Fitting an antibody Fv to a HicB family protein

The site on this HicB family protein from Variovorax poses a mixed chemical problem. Strands rich in small side chains lie beside a nonpolar stretch of loop, with arginines and glutamates around the edges. A binder has to cover shallow surface, satisfy any backbone groups it buries and accommodate charges of both signs.

The target sequence is: MRHSQKHRGKTIVVHARHREHRHGYAWTYSVEELPAIAGCGITGDDPGAREIALRQAMCAARRAIDQLDEARIPPGGGTPGLAMG

The starting Fv is: VH: EVQLQESGPSLVKPSQTLSLTCSVTGDFADVVAVSWIRKFPGNKLEYMGYIFFDGSTHYHPSLKSRISITRDTSKNQHYLQLSSVTTEDTATYYCANPLFEYWGEGTLVTVSA VL: DIVLTQSPATLSVTPGDSVSLSCRASQSVNRFLHWYQQKSHESPRLLIKYASTLESGIPSRFSGSGSGTDFTLSINSVETEDFGMYFCQQLITYPVTFGGGTKLEIK

Co-folded model of the target and the binder:
């Protein structure tokens, strides 16, 4: 299921999926207008984990866009497994 | 860590469809989206397109009429199809994650009669 | 499409020399400019992200600078394993594009 939000004129797209052979949820974000702004992460299986994953993805995307206005880009975008909530 | 590996035929005849598979492995293979890139003789690199987790795709405008990128999320495999190939499509084809941090080894595809 | 022009096309140096490679964009790419190394028969290797951020595992003799349209990759004291092709790449807009490359070769 696709979730999207506008932020500072940019279209954020987030996705969360239960990990078929693994524990927890995986999430990703991208920004339609900016190929360089993307990221991913995972969460545990706690109650509400999918909603937590979507929220983490959206927060990460909004932070990345905000840092663009400061002429800075966060390191490590697009690499799975290092998004800490 | 993730690893990417391209596979498929190394020789394709003109007018046929080039078909390649990118297999993703590692602890996070299920979260990696894939971009396709090719390197022509003469060292020119060309981004071809990508597929994201929601199934949405983006294709280089010059390839839009001939390219299809799909995936099988249960196998962590991504597929490139390029129809109506000519000798100008001879290149080494790579898959990579969308930020191009991890690249496959590449596979040379020669288009020849 | 955004065109990236790399210069020089070939740079011949002796190990121990310090060098700078240029990448110029046809329009602003902000800091969304990555640098890659590619040796013969290998896949591209990411060196520098977002103009100046060194990728993990890359030696500190590599550095990047610039923003907007003019970018530089610097190698301080070239080592023998550094010879090969270097590409810049913009990621500000689709389609993502690459420069034509600079070949770093032994003199």
């Amino acid at each position: 299921m696709r979730h999207s939000q506008k932020h500072r004129g940019k279209t954020i797209v987030v996705h969360a999926r239960h990990r078929e052979h693994r524990h927890g949820y995986a999430w990703t974000y991208s920004v339609e207008e900016l190929p360089a702004i993307a990221g991913c992460g995972i969460t545990g299986d706690d109650p509400g984990a999918r909603e937590i994953a979507l929220r983490q993805a959206m927060c990460a995307a909004r932070r990345a866009i905000d840092q663009l206005d400061e002429a800075r880009i966060p390191p490590g975008g697009g690499t799975p497994g290092l998004a800490m909530g | 860590e993730v690893q990417l590996q391209e596979s498929g035929p190394s020789l394709v005849k003109p007018s046929q469809t080039l078909s390649l598979t990118c297999s993703v492995t590692g602890d996070f293979a299920d979260v990696v989206a894939v971009s396709w890139i090719r390197k022509f003789p003469g060292n020119k690199l060309e981004y071809m397109g990508y597929i994201f987790f929601d199934g949405s795709t983006h294709y280089h405008p010059s390839l839009k009429s001939r390219i299809s990128i799909t995936r099988d999320t249960s196998k962590n495999q991504h597929y490139l199809q390029l129809s109506s190939v000519t000798t100008e499509d001879t290149a080494t084809y790579y898959c990579a994650n969308p930020l191009f941090e991890y690249w496959g080894e590449g596979t040379l595809v020669t288009v020849s009669a | 499409d955004i065109v990236l022009t790399q210069s020089p096309a070939t740079l011949s140096v002796t190990p121990g020399d310090s060098v700078s490679l240029s990448c110029r964009a046809s329009q602003s790419v902000n800091r969304f400019l990555h640098w890659y190394q590619q040796k013969s028969h290998e896949s591209p290797r990411l060196l520098i992200k977002y103009a100046s951020t060194l990728e993990s595992g890359i030696p500190s003799r590599f550095s990047g600078s610039g923003s907007g349209t003019d970018f530089t990759l610097s190698i301080n004291s070239v080592e023998t394993e550094d010879f090969g092709m270097y590409f810049c790449q913009q990621l500000i807009t689709y389609p993502v594009t690459f420069g034509g490359g600079t070949k770093l070769e032994i003199k």

Numbering runs sequentially along each chain, and binder residues carry VH or VL. All structures and outcomes here come from computer prediction, and none has been measured.

At the outset, VH lies against the target's strands and pairs its aspartates with Arg19 and Arg22, while VL gathers around target Pro35 and Ala36. This Fv is the initial working design, and each mutant is compared with the working design of the moment.

VH Val31→Leu/VL Ile92→Leu leaves predicted binding about the same. The longer VH Leu31 keeps target Ala26 and reaches Ile42 as the pose shifts. VL 92 merely exchanges a graze of target Glu33 and Pro35 for one of Leu34. The extra reach brings no net gain, and the pair is set aside.

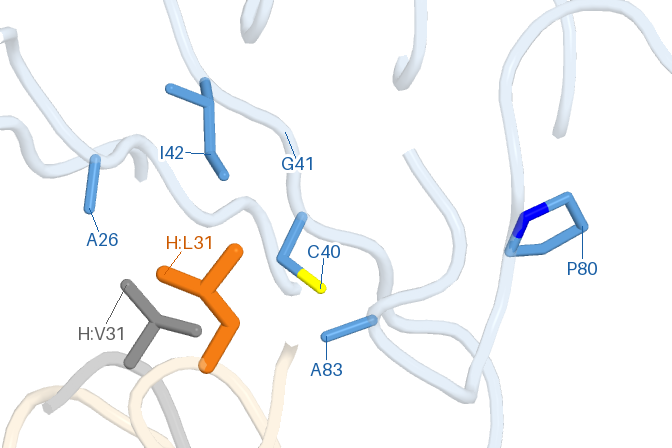
VH Val31→Leu near target Ala26 and Ile42, with the old side chain gray, the new one orange and target residues blue. These views use one predicted model apiece and draw its polar contacts as dashes; the text goes by what most predictions agree on, which may be fewer bonds.

For VH Phe28→Ser/VH Asp30→Glu, the predicted effect is neutral. VH 28 gives up its packing on target Ile42, and VH 30 its salt bridge to Arg19. The Fv resettles, however, bringing VH Asp54 against target Arg2 and VH Leu99 against Ala38, which may compensate. The working design is unchanged.

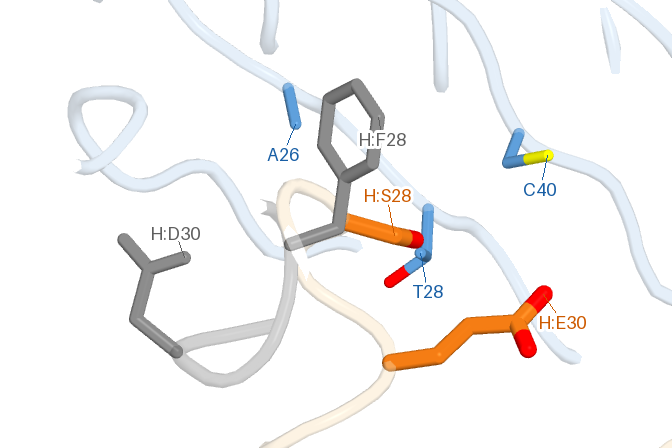
VH Phe28→Ser/VH Asp30→Glu with target Ala26, Thr28 and Cys40, the old binder superposed on the new pose.

VH Asp27→Arg/VL Phe32→Arg is predicted to bind more weakly. VH Asp27 had a salt bridge to target Arg22 and a backbone hydrogen bond with Arg19, while VL Phe32 lay against Ala36, Ile37, Leu68 and Ile73. The mutant cannot be placed reliably and is dropped. Either substitution could be responsible, since one puts positive charge beside arginines and the other puts it on a hydrophobic patch.

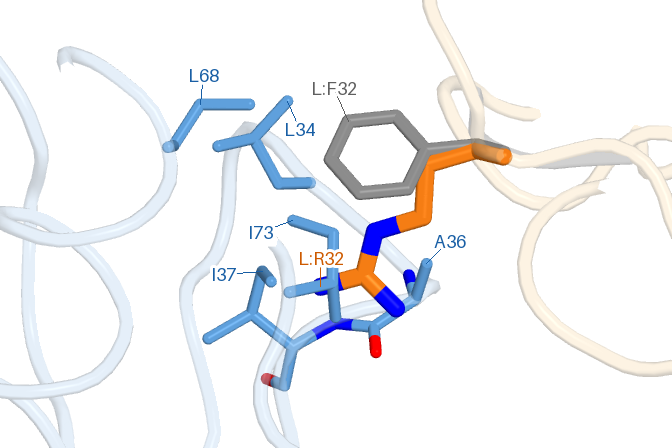
VL Phe32→Arg overlaid on the earlier pose, with target Ala36, Ile37, Leu68 and Ile73.

VL Phe32→Lys/VL Tyr94→Ala is predicted to weaken binding and is discarded. The ring on that hydrophobic patch again becomes a cation, and the ring covering target Pro35 shrinks to a methyl group. No dependable pose emerges, but lost nonpolar cover is a reasonable explanation.

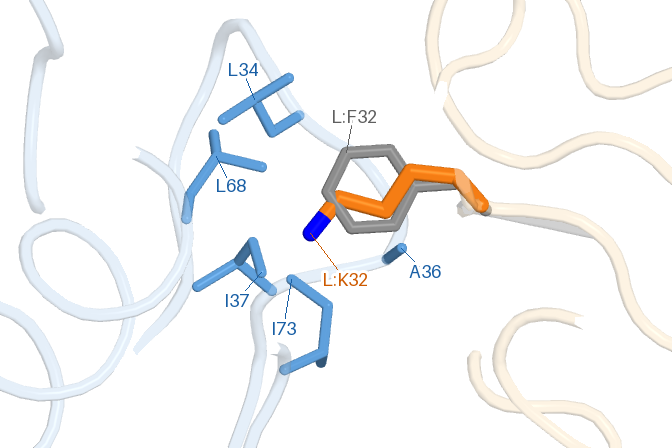
VL Phe32→Lys overlaid on the earlier pose, beside target Leu34, Ala36, Ile37 and Leu68.

With VL Tyr50→Glu/VL Tyr94→Asn, the predicted effect is negative. VL Tyr50 had hydrogen bonded to the backbone of target Ala36, and VL Tyr94 had rested on Pro35. The new arrangement is uncertain, though shorter polar side chains probably replace these rings poorly. Both tyrosines stay.

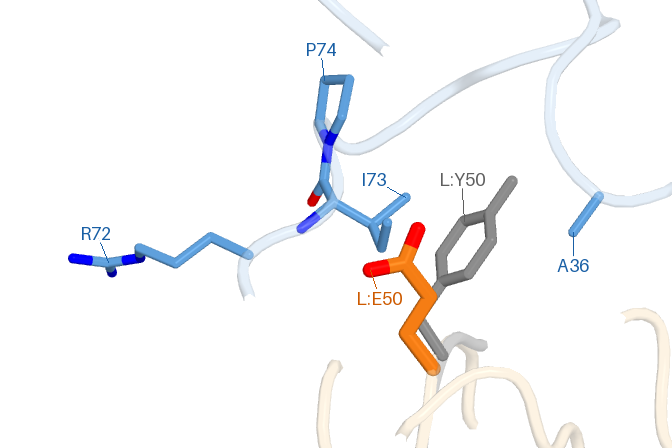
VL Tyr50→Glu overlaid on the earlier pose, near target Ala36, Arg72 and Ile73.

VH His58→Arg/VL Val96→Ile is predicted to bind more tightly and becomes the working design. Neither original residue had a steady contact. Now VL Ile96, one carbon larger, packs against target Pro35, and VH Arg58 brushes Glu32. As the pose adjusts, VL Leu91 also meets Pro35 and VH Leu99 reaches Ala38. Fuller enclosure of the proline and favorable charge may both contribute.

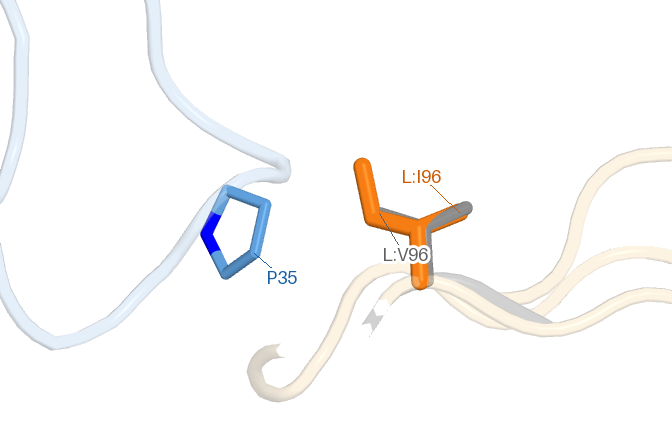
VL Val96→Ile beside target Pro35.

VL Arg31→Ile/VL Phe32→Tyr is predicted to strengthen binding, and both substitutions are carried forward. VL 31 loses a hydrogen bond to the backbone of target Arg72 and now only skims that residue and Leu68. VL Tyr32 keeps the old ring's packing on Leu34 and Ala36, though not on Leu68 in this model. The contacts do not explain the gain; removing a positive charge near Arg72 is one possibility.

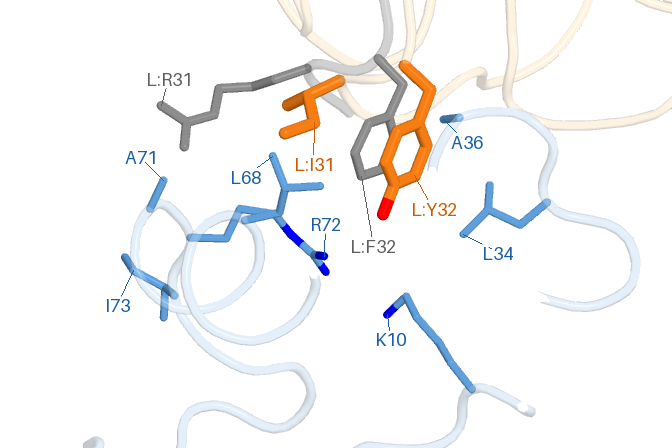
VL Arg31→Ile/VL Phe32→Tyr with target Leu34, Ala36, Leu68 and Arg72.

VH Val34→Leu/VH Ser56→Glu is predicted to bind far more weakly and is rejected. Neither original residue touches the target consistently, and the mutant has no trustworthy pose, so contacts offer no explanation. An indirect effect on loop shape or electrostatics is conceivable.

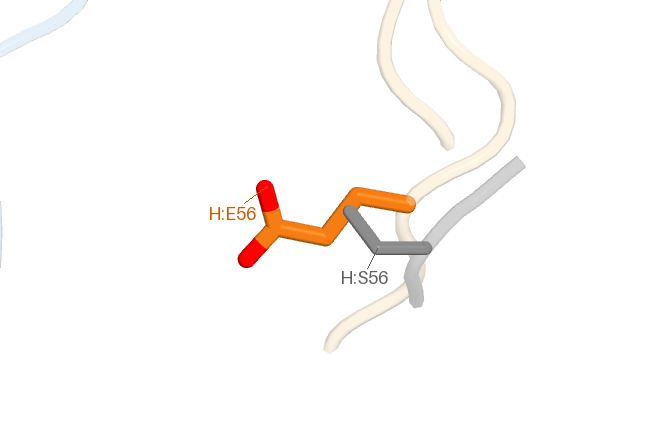
VH Ser56→Glu overlaid on the earlier pose, with no target residue near enough to draw.

For VH Asp30→Glu/VL Tyr32→Trp, the predicted effect is strongly negative, and the working design stands. VH Asp30 had a backbone hydrogen bond with target Arg17 and a salt bridge to Arg19; VL Tyr32 sat on Leu34 and Ala36. The mutant's placement is unreliable. Glutamate at VH 30 was tolerated earlier, which casts suspicion on the bulky indole, although that was in a different background.

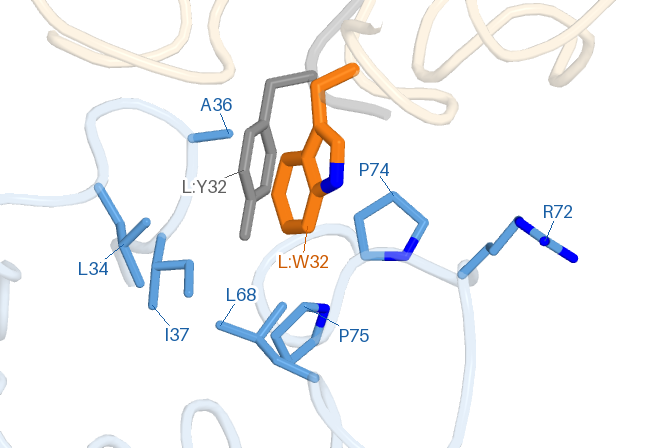
VL Tyr32→Trp among target Leu34, Ala36, Ile37 and Leu68.

VL Tyr32→Phe/VL Leu91→Phe is predicted to weaken binding sharply and is not kept. VL Leu91 had packed on target Pro35 and Ala36 and made a backbone-to-backbone hydrogen bond with Ala36. Phenylalanine there retains only the Ala36 packing, while VL Phe32 moves from Leu34 and Ala36 to Ile37 and Leu68. In the shifted pose, VL Tyr50 loses its hydrogen bond to Ala36 and VH Leu99 leaves Ala36 and Ala38. Since earlier designs accommodated VL Phe32, I suspect the ring at VL 91 pries the loop away, though the missing hydroxyl may also matter.

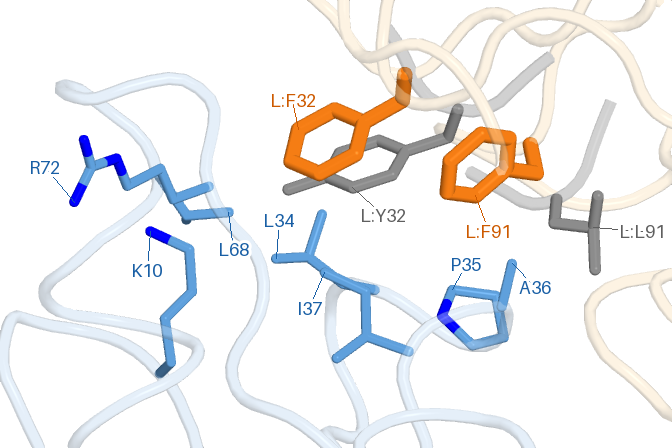
VL Tyr32→Phe/VL Leu91→Phe around target Leu34, Pro35, Ala36, Ile37 and Leu68.

VH Phe53→Tyr/VL Leu91→Trp is predicted to bind much more weakly, and no convincing complex forms in the model. VH Phe53 had packed against target Arg17 and Thr28, where a hydroxyl may not fit. Tryptophan demands still more room where VL Leu91 approached the Ala36 backbone, so crowding is plausible. The pair is abandoned.

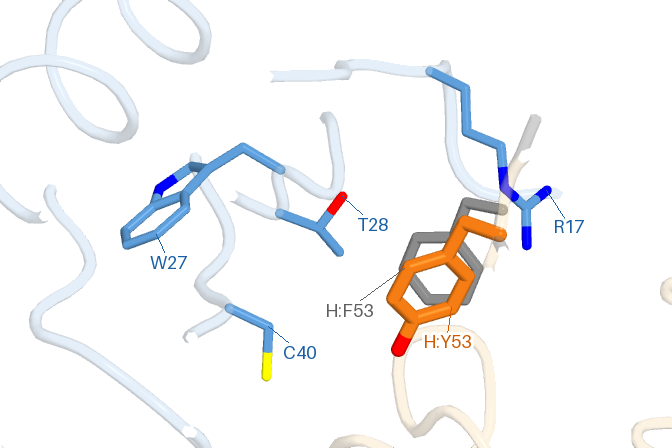
VH Phe53→Tyr near target Arg17, Trp27 and Thr28.

The predicted effect of VL Ile31→Arg/VL Ile92→Leu is large and negative, so both isoleucines remain. They touch the target only lightly, VL 31 at Leu68 and Arg72 and VL 92 along Glu33 to Pro35, and the mutant's pose is unresolved. VL Leu92 was part of a neutral pair earlier, which points tentatively to the arginine restored near target Arg72.

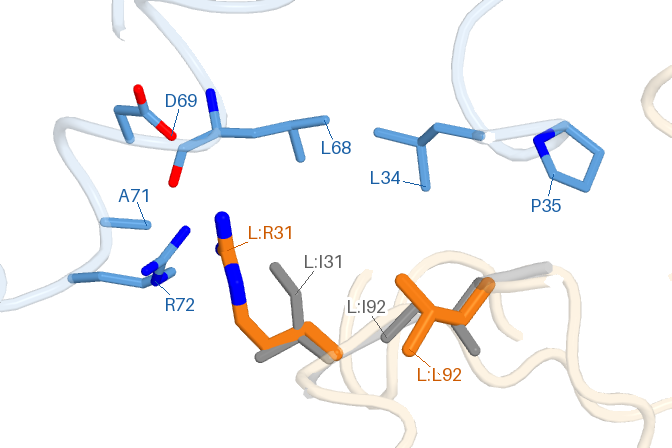
VL Ile31→Arg/VL Ile92→Leu overlaid on the earlier pose, with target Leu34, Pro35, Leu68 and Arg72.

VL Tyr50→Arg/VL Leu91→Pro is predicted to weaken binding greatly and is discarded. Both original residues packed on target Ala36 and hydrogen bonded to its backbone, and VL Tyr50 also met Leu68. There is no reliable new pose to inspect, but arginine brings charge to a nonpolar surface, and proline constrains the CDR-L3 backbone. Either could undo the hold on Ala36.

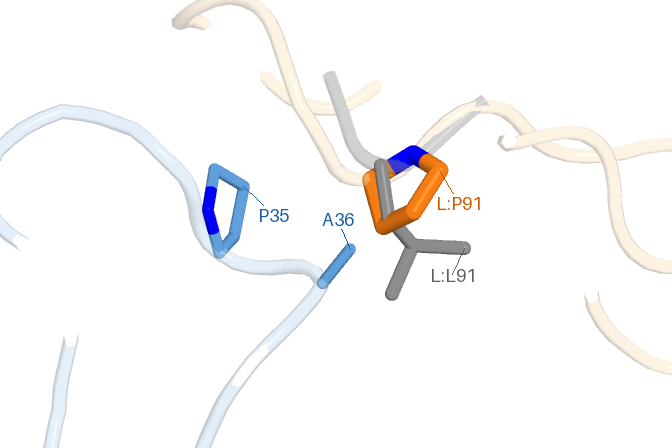
VL Leu91→Pro overlaid on the earlier pose, beside target Pro35 and Ala36.

VH Asp30→Lys/VH Arg58→Asn is predicted to bind more weakly. VH Lys30 trades the salt bridge to target Arg19 for one to Glu20. VH Arg58, which pairs with Glu33 in the working design, gives way to an asparagine with no steady contact. The pose moves, VH Phe28 gaining Ala26 and Cys40 while VH Phe53 leaves Arg17 and VH Asp54 leaves His15. The new contacts apparently fail to cover the losses, and the mutant is dropped.

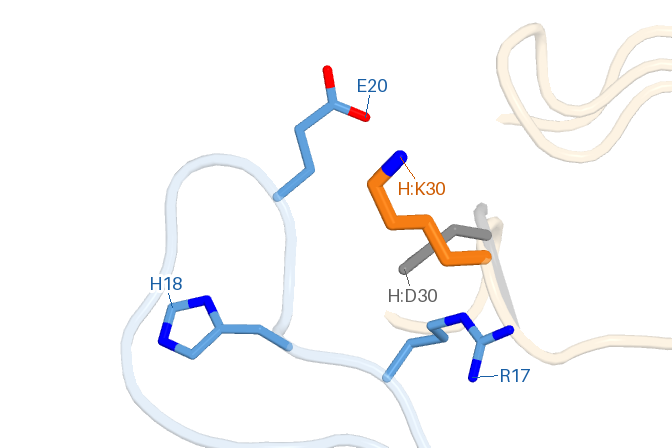
VH Asp30→Lys with target Arg17, His18 and Glu20, the old binder superposed on the new pose.

VH Phe53→Pro/VH Pro98→Lys is predicted to bind more tightly and takes over as the working design. VH Pro98 had only grazed target Ala38; lysine packs against it and hydrogen bonds to the Pro35 backbone. The compact VH Pro53 keeps Thr28 and exchanges Arg17 for His15. In the adjusted pose, VH Asp27 forms salt bridges with Arg19 and Arg22, VH Asp30 releases its bridge to Arg19, and VH Phe28 meets Cys40. The added backbone bond is an attractive explanation, but the proline may share the credit.

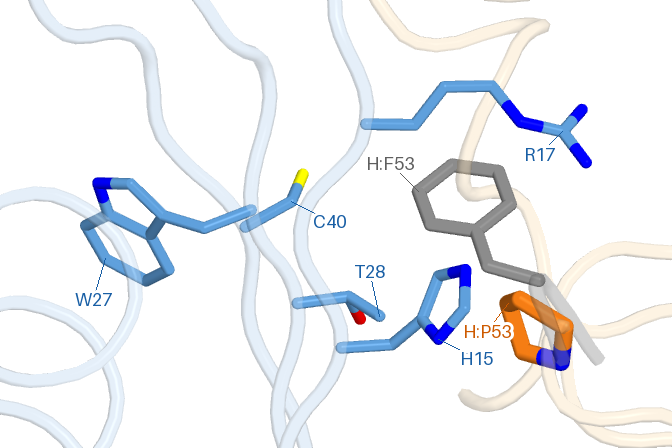
VH Phe53→Pro near target His15, Arg17 and Thr28.

VH Val34→Leu/VL Ile92→Phe makes no appreciable difference to predicted binding and is not adopted. VH 34 still has no steady contact, and VL Phe92 only brushes target Glu33 and Pro35. Tolerance of VH Leu34 here suggests that VH Glu56 drove the earlier loss, although the background has changed.

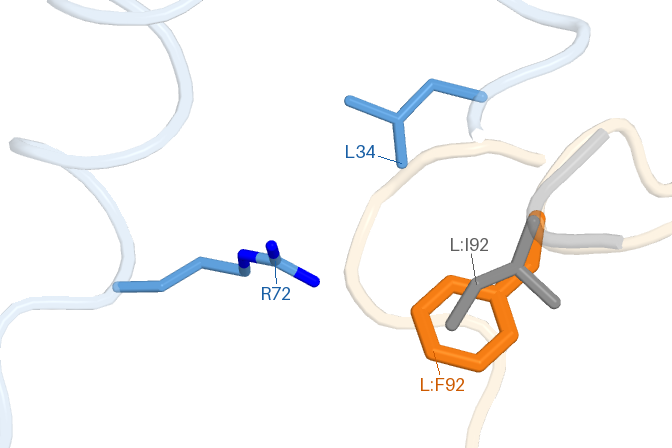
VL Ile92→Phe near target Leu34 and Arg72.

The best design therefore carries VH Phe53→Pro/His58→Arg/Pro98→Lys and VL Arg31→Ile/Phe32→Tyr/Val96→Ile. It has a confidently modelled interface and is predicted to bind far more tightly than the starting Fv.

Its sequence is: VH: EVQLQESGPSLVKPSQTLSLTCSVTGDFADVVAVSWIRKFPGNKLEYMGYIFPDGSTRYHPSLKSRISITRDTSKNQHYLQLSSVTTEDTATYYCANKLFEYWGEGTLVTVSA VL: DIVLTQSPATLSVTPGDSVSLSCRASQSVNIYLHWYQQKSHESPRLLIKYASTLESGIPSRFSGSGSGTDFTLSINSVETEDFGMYFCQQLITYPITFGGGTKLEIK

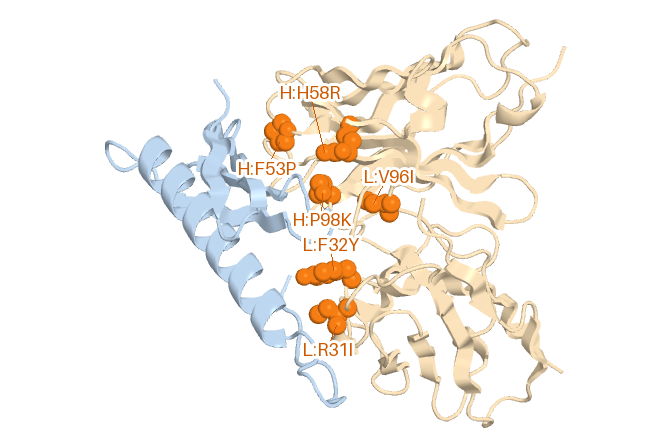
The whole final complex, with the target pale blue, the binder pale orange and side chains that differ from the start as orange spheres.

The predictions favor, above all, a close fit around target Pro35 and Ala36. That means medium aliphatic side chains at VL 91, VL 96 and VH 99, and tyrosines at VL 32, 50 and 94. VL Tyr50, the VL Leu91 main chain and VH Lys98 supply hydrogen bonds to the loop's backbone. On the strands, VH Phe28, Val31, Phe52 and Pro53 provide nonpolar cover, while VH Asp27 and Asp54 meet target arginines. The favored design also has an uncharged VL 31 and an arginine at VH 58, though the latter makes no clear contact in the final model.

Because every substitution came in a pair, individual preferences remain inferences. With that limit, the predictions argue against aromatic bulk or proline at VL 91, tryptophan at VL 32, charged or small replacements for the VL tyrosines, glutamate at VH 56, and positive charge at VH 27, VH 30 or VL 31, near the target's arginines.